# Nanobody Replacements Against a DUF2993 Domain

## The target and its site

The target is a DUF2993 domain-containing protein from *Sphingomonas*; the sequence used may be only one domain of it.

Target sequence: MEGCVLRIVEASWVPWASVTFSGARHRLTLELDESIVAKAWLVALPELELPISGHLVADLQVTMVETADGVVCAGIEALTVEEC

The binder is a nanobody, a single antibody domain that makes contact mainly through three loops, CDR1, CDR2 and CDR3.

Starting nanobody sequence: QVQLVESGGGLVQAGDSLRLSCAASGLTDSINAMGWFRQAPGREREFVASISWSGGTTYGTDSVKGRFAISRDNAKNTMYLQMNSLKPEDTAVYYCAALVRITSLTYYTYWGQGTQVTVSS

A model of the two together, with the target as the first chain:
Amino acid sequence: MEGCVLRIVEASWVPWASVTFSGARHRLTLELDESIVAKAWLVALPELELPISGHLVADLQVTMVETADGVVCAGIEALTVEEC
Amino acid sequence: QVQLVESGGGLVQAGDSLRLSCAASGLTDSINAMGWFRQAPGREREFVASISWSGGTTYGTDSVKGRFAISRDNAKNTMYLQMNSLKPEDTAVYYCAALVRITSLTYYTYWGQGTQVTVSS
């Protein structure tokens, strides 16, 4: 049975800081082979632990989902905080 | 390499309950999520429920959420699906799936062989 391949195809980050916390804001682009399975995993995506650097993930949002030419592309924004 | 084995299916009557199990073995440290899917004859496979490494849960529809509960026993590397108030339309082969990180940038889906659930009216 053929599985769905999910790839991180683009990732960027910028630092952020407030008077109380510091960390990074990450933007990720994911590519999935189109299938009913791929859509099911996108629904679960906010609960996945993505391989983001050694900070704690404070928030994760799916910002866009597009399907084109047999490929599902998803944008994700993640806010991380530095561990004390 | 991850292997998944489903169990707990069978023939029941409408209104009954069943609990499905999915035992994971092999390199299970790389599993990021597990889920249940189902496929009735002549229909496309559909998402039923999933559970993340952290224990968060997601369901495919509100009807399933109100009747089915997904859970996980990390010590046994086993995921469960408690199915209550079963209806004939729940009749399907139920598949366990695991989303497994294979590189820092790539994930793959592993599938079990499926277990049949048949609900008669």
């Amino acid at each position: 049975m053929e599985g769905c391949v999910l790839r991180i195809v683009e990732a960027s980050w910028v630092p952020w800081a407030s008077v109380t916390f510091s960390g990074a804001r990450h933007r990720l682009t994911l590519e999935l082979d189109e299938s009913i399975v791929a859509k099911a995993w996108l629904v679960a995506l906010p609960e996945l632990e993505l391989p983001i650097s050694g900070h704690l993930v404070a928030d994760l949002q799916v910002t866009m989902v597009e399907t084109a030419d047999g490929v599902v592309c998803a944008g994700i924004e993640a806010l991380t905080v530095e561990e004390c | 390499q991850v292997q998944l084995v489903e169990s707990g299916g069978g023939l029941v009557q409408a209104g009954d309950s069943l609990r499905l199990s999915c035992a994971a073995s092999g390199l299970t440290d790389s599993i990021n999520a597990m889920g249940w899917f189902r496929q009735a004859p002549g229909r496309e496979r559909e998402f039923v429920a999933s559970i993340s490494w952290s224990g968060g849960t997601t369901y495919g529809t509100d009807s399933v959420k109100g009747r089915f509960a997904i859970s996980r026993d990390n010590a046994k590397n086993t995921m469960y699906l408690q199915m209550n108030s079963l209806k004939p339309e729940d009749t399907a082969v139920y598949y366990c799936a695991a989303l497994v990180r294979i590189t820092s940038l790539t994930y793959y889906t592993y599938w079990g062989q499926g277990t049949q659930v048949t609900v008669s009216s």

Both chains are numbered sequentially from their first residue.

The site on the target combines three surfaces. A strand, Cys4 to Ile8, offers backbone groups for pairing. A helix, from Ile36 to Glu47, presents nonpolar residues, with Trp41 prominent and the acidic Glu47 at its end. A loop, Leu48 to Pro51, adds another acid, Glu49. In the starting model, CDR3 of the binder paired backbone to backbone with target Cys4, Leu6 and Ile8, while binder residues Ala33, Ala97, Leu99 and Thr109 gathered around target Trp41.

Everything below is computed: a structure prediction model's rating of the interface, not a laboratory assay, settled each verdict. Each trial altered the parent sequence, meaning the best design up to that point.

## Trial 1: alanine 33 to leucine, serine 50 to threonine

Binder Ala33, in CDR1, lay against target Trp41. Binder Ser50, at the start of CDR2, only grazed the same tryptophan. The paired replacements were predicted to be beneficial, and the new sequence became the parent. Leu33 reached target Trp41, Ala44 and Leu48, and Thr50 now made firm contact with Trp41. The likely reason is size: both new side chains could cover more of the helix's nonpolar surface.

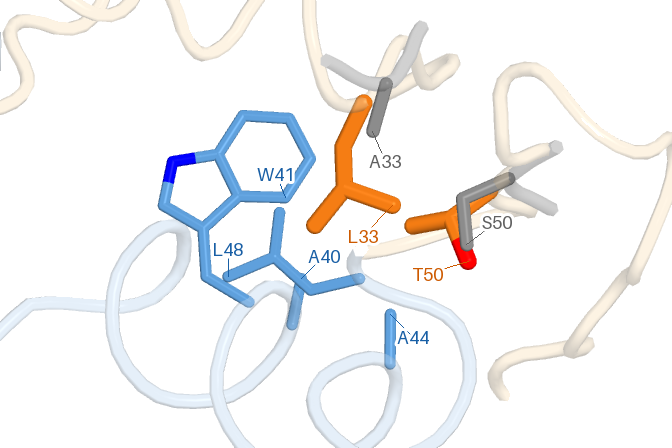
Alanine 33 to leucine and serine 50 to threonine near target Ala40, Trp41, Ala44 and Leu48, with the old side chains gray, the new ones orange and the target's residues blue. Dashes in these pictures mark polar contacts in a single prediction; the text counts only contacts that most of the models share.

## Trial 2: serine 52 to arginine, serine 54 to glycine

Both serines sat in CDR2. Ser52 rested against target Glu47, while Ser54 made only slight contact with target Glu47 and Glu49. Together the replacements were predicted to weaken binding, and the parent sequence was retained. Neither new residue held a steady contact, and binder Thr50 and Thr58 lost theirs with target Trp41 and Val43. Arginine's charge suits a glutamate, but its bulk may not have fitted at position 52.

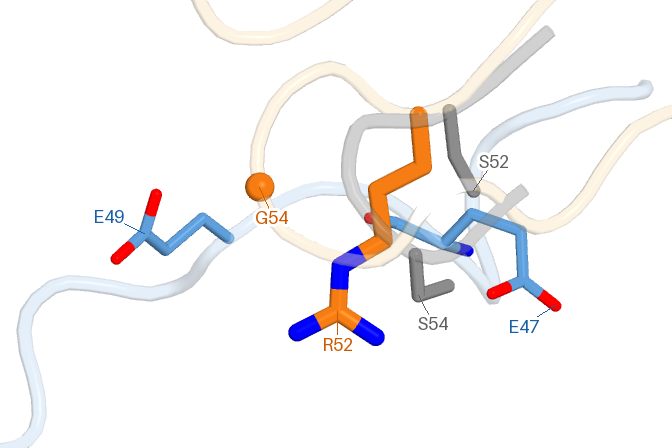
Serine 52 to arginine and serine 54 to glycine near target Glu47 and Glu49.

## Trial 3: threonine 58 to isoleucine, serine 104 to valine, leucine 105 to proline

Binder Thr58, in CDR2, touched target Val43. In CDR3, Ser104 brushed target Ile8, and Leu105 both packed against Ile8 and paired with its backbone. This trio was predicted to be deleterious, so the parent sequence stood. Yet Ile58 added a contact with target Ala44, Val104 reached Pro51, and Pro105 kept its bond to Ile8; the one listed loss was between binder Arg45 and target Met1. The contacts therefore explain little. Proline's rigidity may have strained the loop, though no variant isolated it.

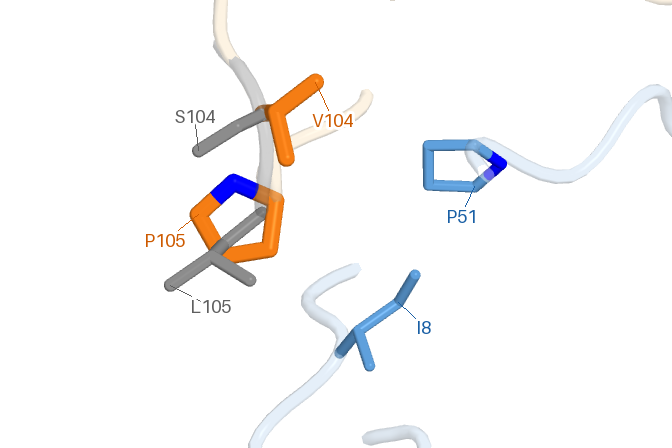
Serine 104 to valine and leucine 105 to proline near target Ile8 and Pro51.

## Trial 4: glycine 56 to glutamine, leucine 99 to isoleucine

Binder Gly56, in CDR2, barely met target Glu47. Binder Leu99, in CDR3, packed against target Trp41. The pair was predicted to be severely damaging, and the parent sequence remained in place. The model could not settle on a reliable arrangement for the complex, so there were no new contacts to interpret. Isoleucine is as greasy as leucine but differently branched, so shape may have mattered at position 99; the glutamine could equally have been responsible.

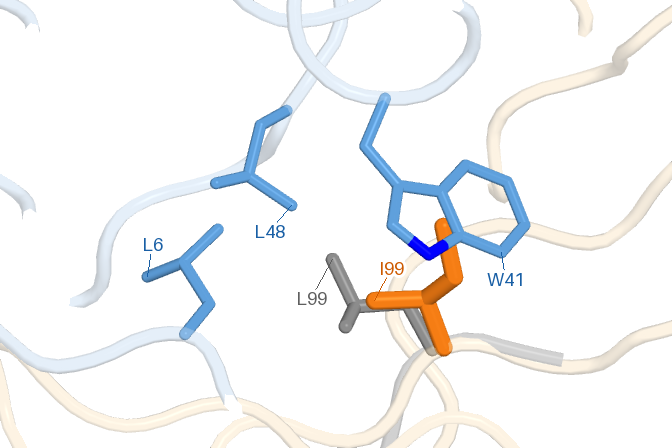
Leucine 99 to isoleucine near target Leu6, Trp41 and Leu48, with the variant laid onto the earlier design's pose.

## Trial 5: serine 54 to arginine, leucine 105 to tryptophan

Binder Ser54 had only faint contact with target Glu47 and Glu49. Binder Leu105 packed on target Ile8 and paired with its backbone. These replacements were predicted to strengthen binding, and they were carried forward into the parent sequence. Arg54 still only grazed Glu47. Trp105 kept the backbone pairing and spread over target Ile8, Ala11 and Pro51, while binder Tyr107 also gained contact with Ile8. The large aromatic ring probably buried more nonpolar surface.

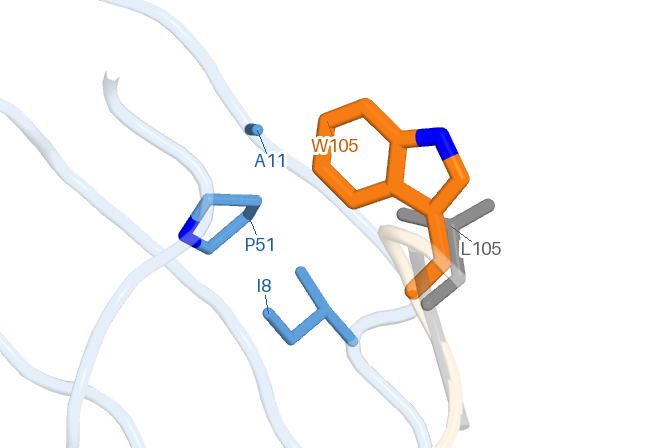
Leucine 105 to tryptophan near target Ile8, Ala11 and Pro51.

## Trial 6: serine 52 to glycine, serine 104 to arginine, tyrosine 108 to aspartate

Binder Ser52 packed against target Glu47 and hydrogen-bonded to it. In CDR3, Ser104 lightly touched target Ile8 and Pro51, and Tyr108 packed on Gly3 and Val5. The three replacements together were predicted to be advantageous, and the result became the parent sequence. Gly52 and Asp108 made only slight contacts, but Arg104 packed on target Pro51. Elsewhere, binder Leu33 met Glu47, Thr50 met Ala44, and the backbone of Gly56 bonded to Glu47. Losing the side chain at position 52 may have let CDR2 settle closer, but the benefit cannot be assigned to any one replacement.

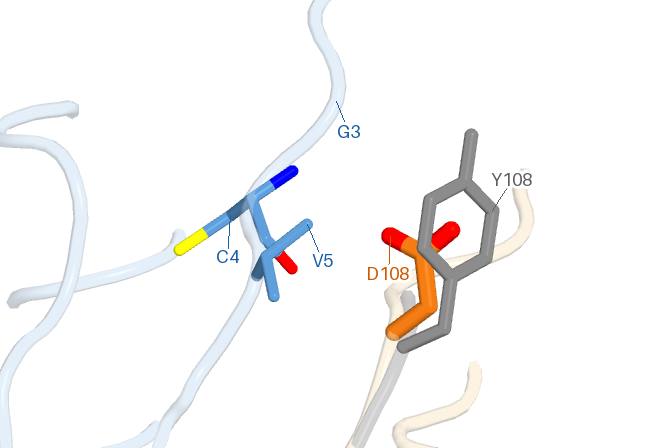
Tyrosine 108 to aspartate near target Gly3, Cys4 and Val5.

## Trial 7: tryptophan 53 to arginine

Binder Trp53, in CDR2, packed against target Glu49. Its replacement was predicted to be neutral, and the parent sequence was left unchanged. Arg53 stayed against Glu49 and formed a salt bridge with it, while the backbone bond from binder Gly56 to target Glu47 disappeared. The gain in charge pairing may simply have been offset by that loss.

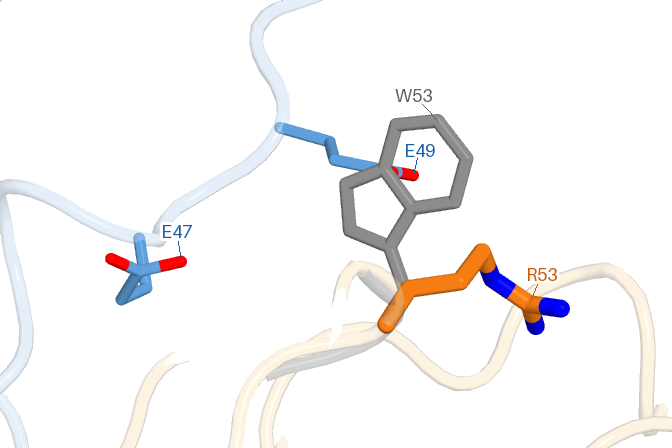
Tryptophan 53 to arginine near target Glu47 and Glu49.

## Trial 8: glycine 56 to glutamate, leucine 99 to tyrosine

The backbone of binder Gly56 was bonded to target Glu47, and binder Leu99 packed between target Leu6 and Trp41. Changing both was predicted to be highly deleterious, and the parent sequence was kept. Again no dependable arrangement emerged. A negative charge placed beside Glu47 would be expected to repel it, although the larger, more polar tyrosine may also have contributed.

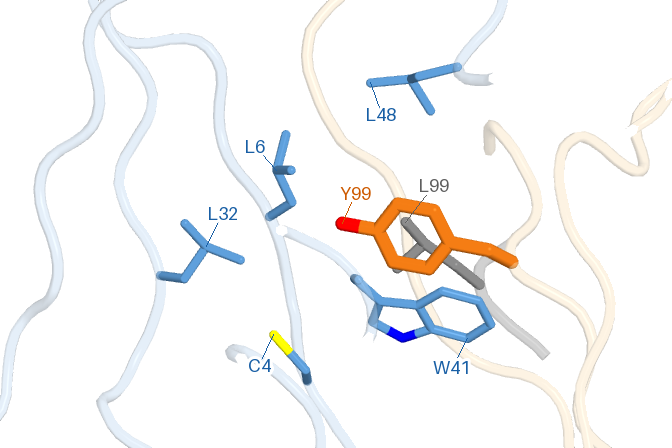
Leucine 99 to tyrosine near target Cys4, Leu6, Leu32, Trp41 and Leu48.

## Trial 9: leucine 33 to phenylalanine, glycine 56 to lysine, tyrosine 107 to phenylalanine

Binder Leu33 touched target Trp41, Ala44, Glu47 and Leu48, and the backbone of Gly56 bonded to Glu47. Binder Tyr107, in CDR3, paired with the backbone of Leu6, packed on Leu6, Ile8 and Leu48, and used its side chain to bond to the backbone of Glu49. The trio was predicted to be very harmful, leaving the parent sequence as it was. The binder shifted on the target: Phe33 moved toward Val37 and Ala40, Lys56 packed on Glu47, and binder Asn32 lost its contacts with Leu48 and Glu49. Phenylalanine lacks tyrosine's hydroxyl, which probably explains the missing side-chain bond at Glu49, but not necessarily the whole decline.

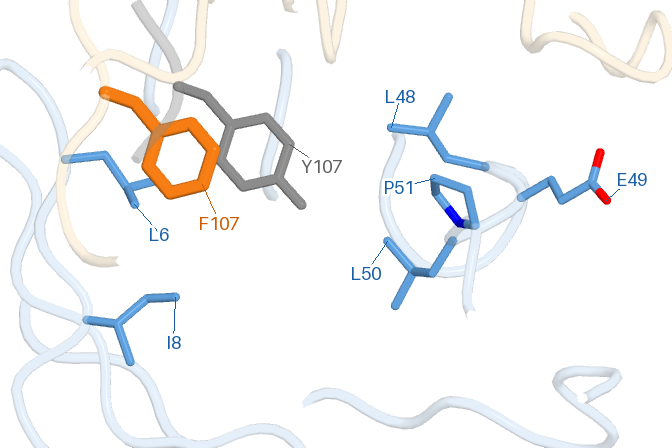
Tyrosine 107 to phenylalanine near target Leu6, Ile8, Leu48, Glu49, Leu50 and Pro51.

## Trial 10: asparagine 32 to glutamine, methionine 34 to tyrosine

Both residues lay in CDR1. Binder Asn32 packed on target Leu48 and Glu49, and its side chain bonded to the backbone of Glu49; binder Met34 scarcely reached Trp41. The pair was predicted to be harmful, and the parent sequence did not change. Gln32 preserved the bond and the Leu48 contact, and Tyr34 remained marginal. Nearby, however, binder Leu33, Thr50 and Trp53 lost contacts with target Leu48, Ala44 and Glu49, respectively. The bulkier tyrosine may have crowded its neighbors.

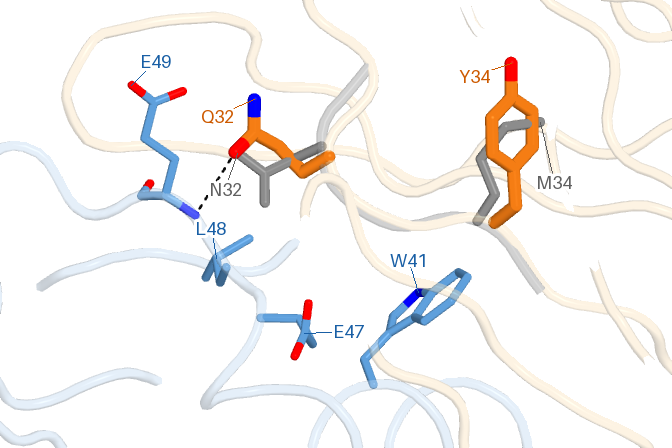
Asparagine 32 to glutamine and methionine 34 to tyrosine near target Trp41, Glu47, Leu48 and Glu49.

## Trial 11: glycine 52 to tyrosine, tyrosine 107 to glutamate

Binder Gly52 only skimmed target Glu47, whereas binder Tyr107 held the strand, Leu48 and the backbone of Glu49. Replacing both was predicted to weaken binding greatly, and the parent sequence survived intact. The model gave no trustworthy placement. Glutamate at position 107 would put a charge among nonpolar residues and near the acidic Glu49, a plausible cause, though tyrosine 52 was not tested apart from it.

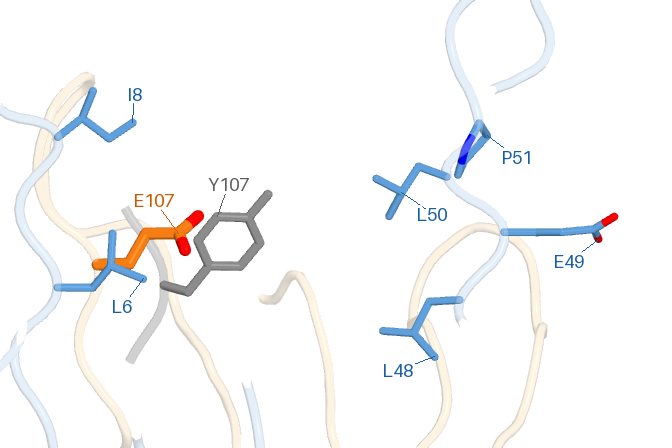
Tyrosine 107 to glutamate near target Leu6, Ile8, Leu48, Glu49, Leu50 and Pro51.

## Trial 12: threonine 50 to methionine, threonine 106 to aspartate

Binder Thr50 packed on target Trp41 and Ala44; binder Thr106, in CDR3, barely approached Leu6 and Arg7. The two replacements were predicted to be strongly damaging, and the parent sequence held its place. Met50 kept both of its partners, and Asp106 even formed a salt bridge with target Arg7. Against that, binder Gly56 lost its backbone bond to Glu47, and binder Tyr95 and Leu99 lost contacts with Met1 and Leu6. These changes do not clearly account for so large a drop.

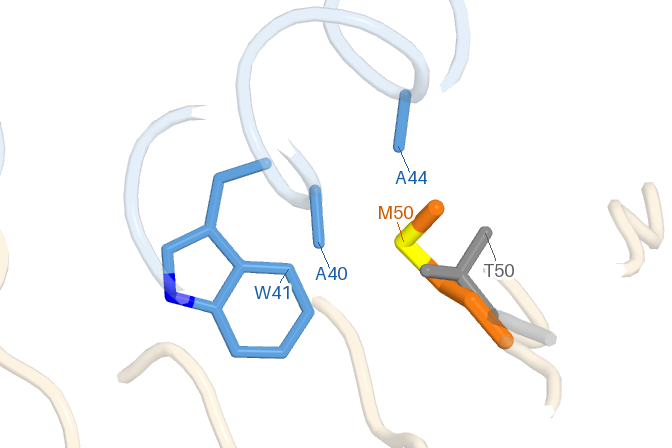
Threonine 50 to methionine near target Ala40, Trp41 and Ala44.

## Trial 13: leucine 99 to valine, tyrosine 107 to tryptophan

Binder Leu99 packed on target Leu6 and Trp41, and binder Tyr107 joined the strand to the Glu49 loop as before. This pair was predicted to be extremely deleterious, so the parent sequence continued. Val99 kept Trp41 but lost Leu6. Trp107 retained its backbone pairing and added Pro51, yet the side-chain bond to the backbone of Glu49 was gone, despite a new salt bridge between binder Arg101 and Glu49. Tryptophan has no hydroxyl to replace tyrosine's, a likely part of the explanation.

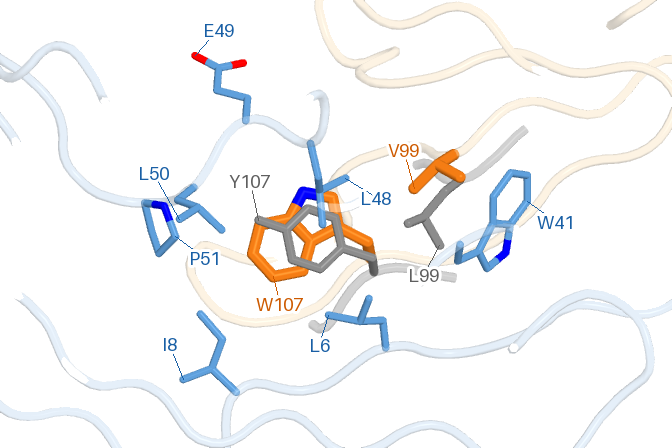
Leucine 99 to valine and tyrosine 107 to tryptophan near target Leu6, Ile8, Trp41, Leu48, Glu49, Leu50 and Pro51.

## Trial 14: glycine 55 to lysine

Binder Gly55, in CDR2, barely touched target Glu47. This single replacement was predicted to be helpful, and it entered the parent sequence. Lys55 packed on Glu47, binder Thr57 gained a hydrogen bond to the same residue, and binder Tyr59 reached Val43. Some contacts made by binder Leu33, Trp53 and Thr58 were lost in exchange. Lysine's positive charge probably suited the acidic Glu47.

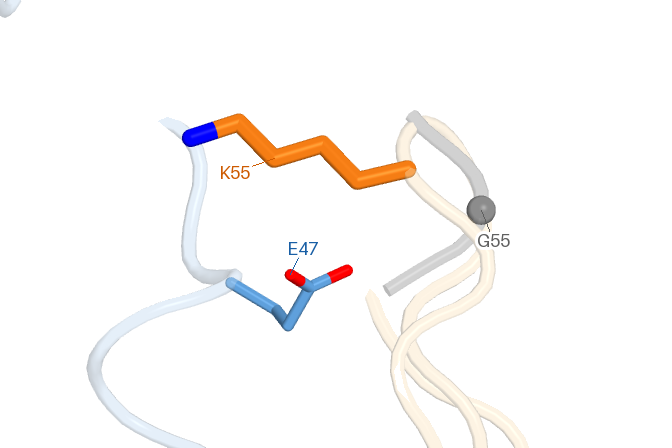
Glycine 55 to lysine near target Glu47.

## Trial 15: glycine 52 to serine, tryptophan 105 to threonine

Binder Gly52 lay close to target Glu47 with little contact, and binder Trp105 packed on Ile8 and Pro51 while pairing with the backbone of Ile8. The replacements were predicted to be damaging, and the parent sequence was preserved. Ser52 packed on Glu47, and binder Lys55 formed a salt bridge there. Thr105 kept its backbone pairing and Ile8 but lost Pro51. The smaller side chain probably covered too little nonpolar surface.

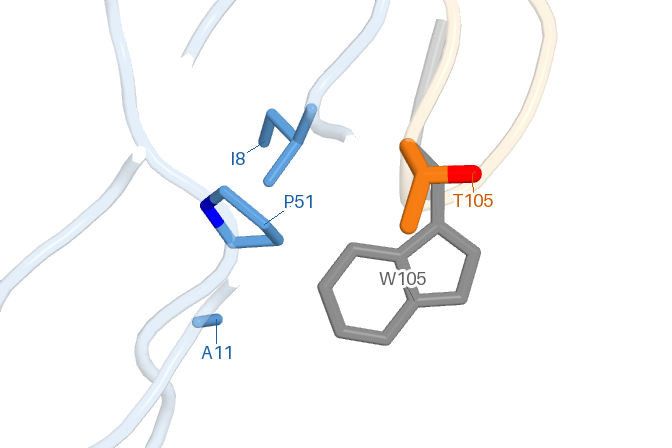
Tryptophan 105 to threonine near target Ile8, Ala11 and Pro51.

## Trial 16: arginine 101 to leucine, arginine 104 to isoleucine

Both CDR3 arginines packed on target Pro51. Their joint replacement was predicted to be profoundly harmful, and the parent sequence was not altered. The binder shifted: Leu101 barely touched Glu49 and Leu50, while Ile104 packed on Leu50 and Pro51. Binder Asn32 lost its bond to the backbone of Glu49, and binder Leu33 and Thr50 lost contacts with Glu47 and Trp41. Removing two positive charges near an acidic part of the target may have been costly.

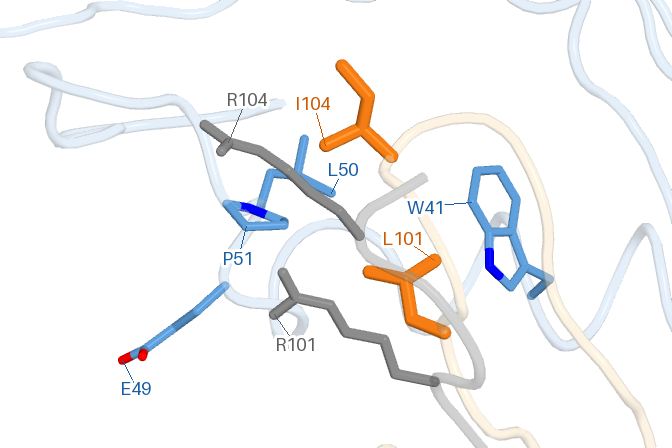
Arginine 101 to leucine and arginine 104 to isoleucine near target Trp41, Glu49, Leu50 and Pro51, with the old binder laid onto the new pose.

## The final design

The best design overall was the parent sequence established in Trial 14. It was predicted to be far better than the starting nanobody, with a confidently modelled interface.

Final nanobody sequence: QVQLVESGGGLVQAGDSLRLSCAASGLTDSINLMGWFRQAPGREREFVATIGWRKGTTYGTDSVKGRFAISRDNAKNTMYLQMNSLKPEDTAVYYCAALVRITRWTYDTYWGQGTQVTVSS

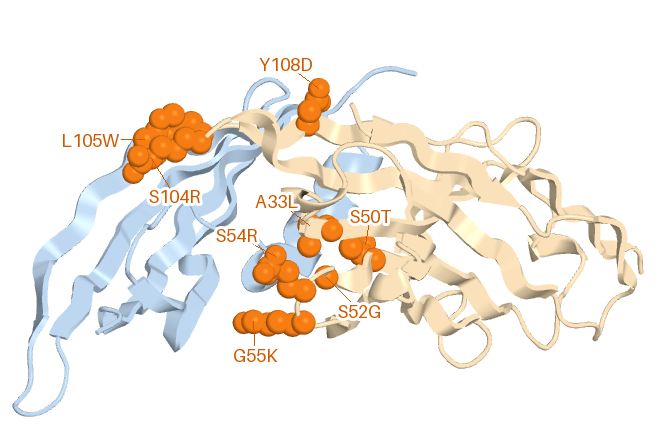
The whole final complex, with the target pale blue, the binder pale orange and the side chains that differ from the start shown as orange spheres.

## What this target wants from a binder

The predictions favor a CDR3 that pairs with the target's strand and also fills the nonpolar ground beside it. At position 105, tryptophan looked best: leucine, proline and threonine all kept the backbone bond to Ile8, yet the designs carrying them ranked lower. Position 107 appears to need tyrosine, which combines an aromatic ring with a hydroxyl that can reach the backbone of Glu49; phenylalanine, tryptophan and glutamate each appeared in strongly disfavored combinations. Leucine at position 99 is similarly supported, since isoleucine, valine and tyrosine all fared badly, though always alongside another replacement.

Against the helix, modest nonpolar contact seems to suit Trp41 and Ala44, as with leucine at position 33 and threonine at position 50. Larger residues there, phenylalanine and methionine, appeared only in losing groups.

Near the acids Glu47 and Glu49, positive charge is favored where it fits. Lysine 55 is the clearest case, because it was tested alone. Arginines 101 and 104 are best kept together, as their separate contributions are unknown. Position 53 accepted either tryptophan or arginine.

Charge does not excuse poor fit. Glycine is the safer choice at position 56, where glutamine, glutamate and lysine all accompanied large losses, and probably at position 52, where arginine, tyrosine and serine each appeared in losing pairs. The predictions advise against crowding these CDR2 glycines, shrinking tryptophan 105 or giving up the hydroxyl of tyrosine 107.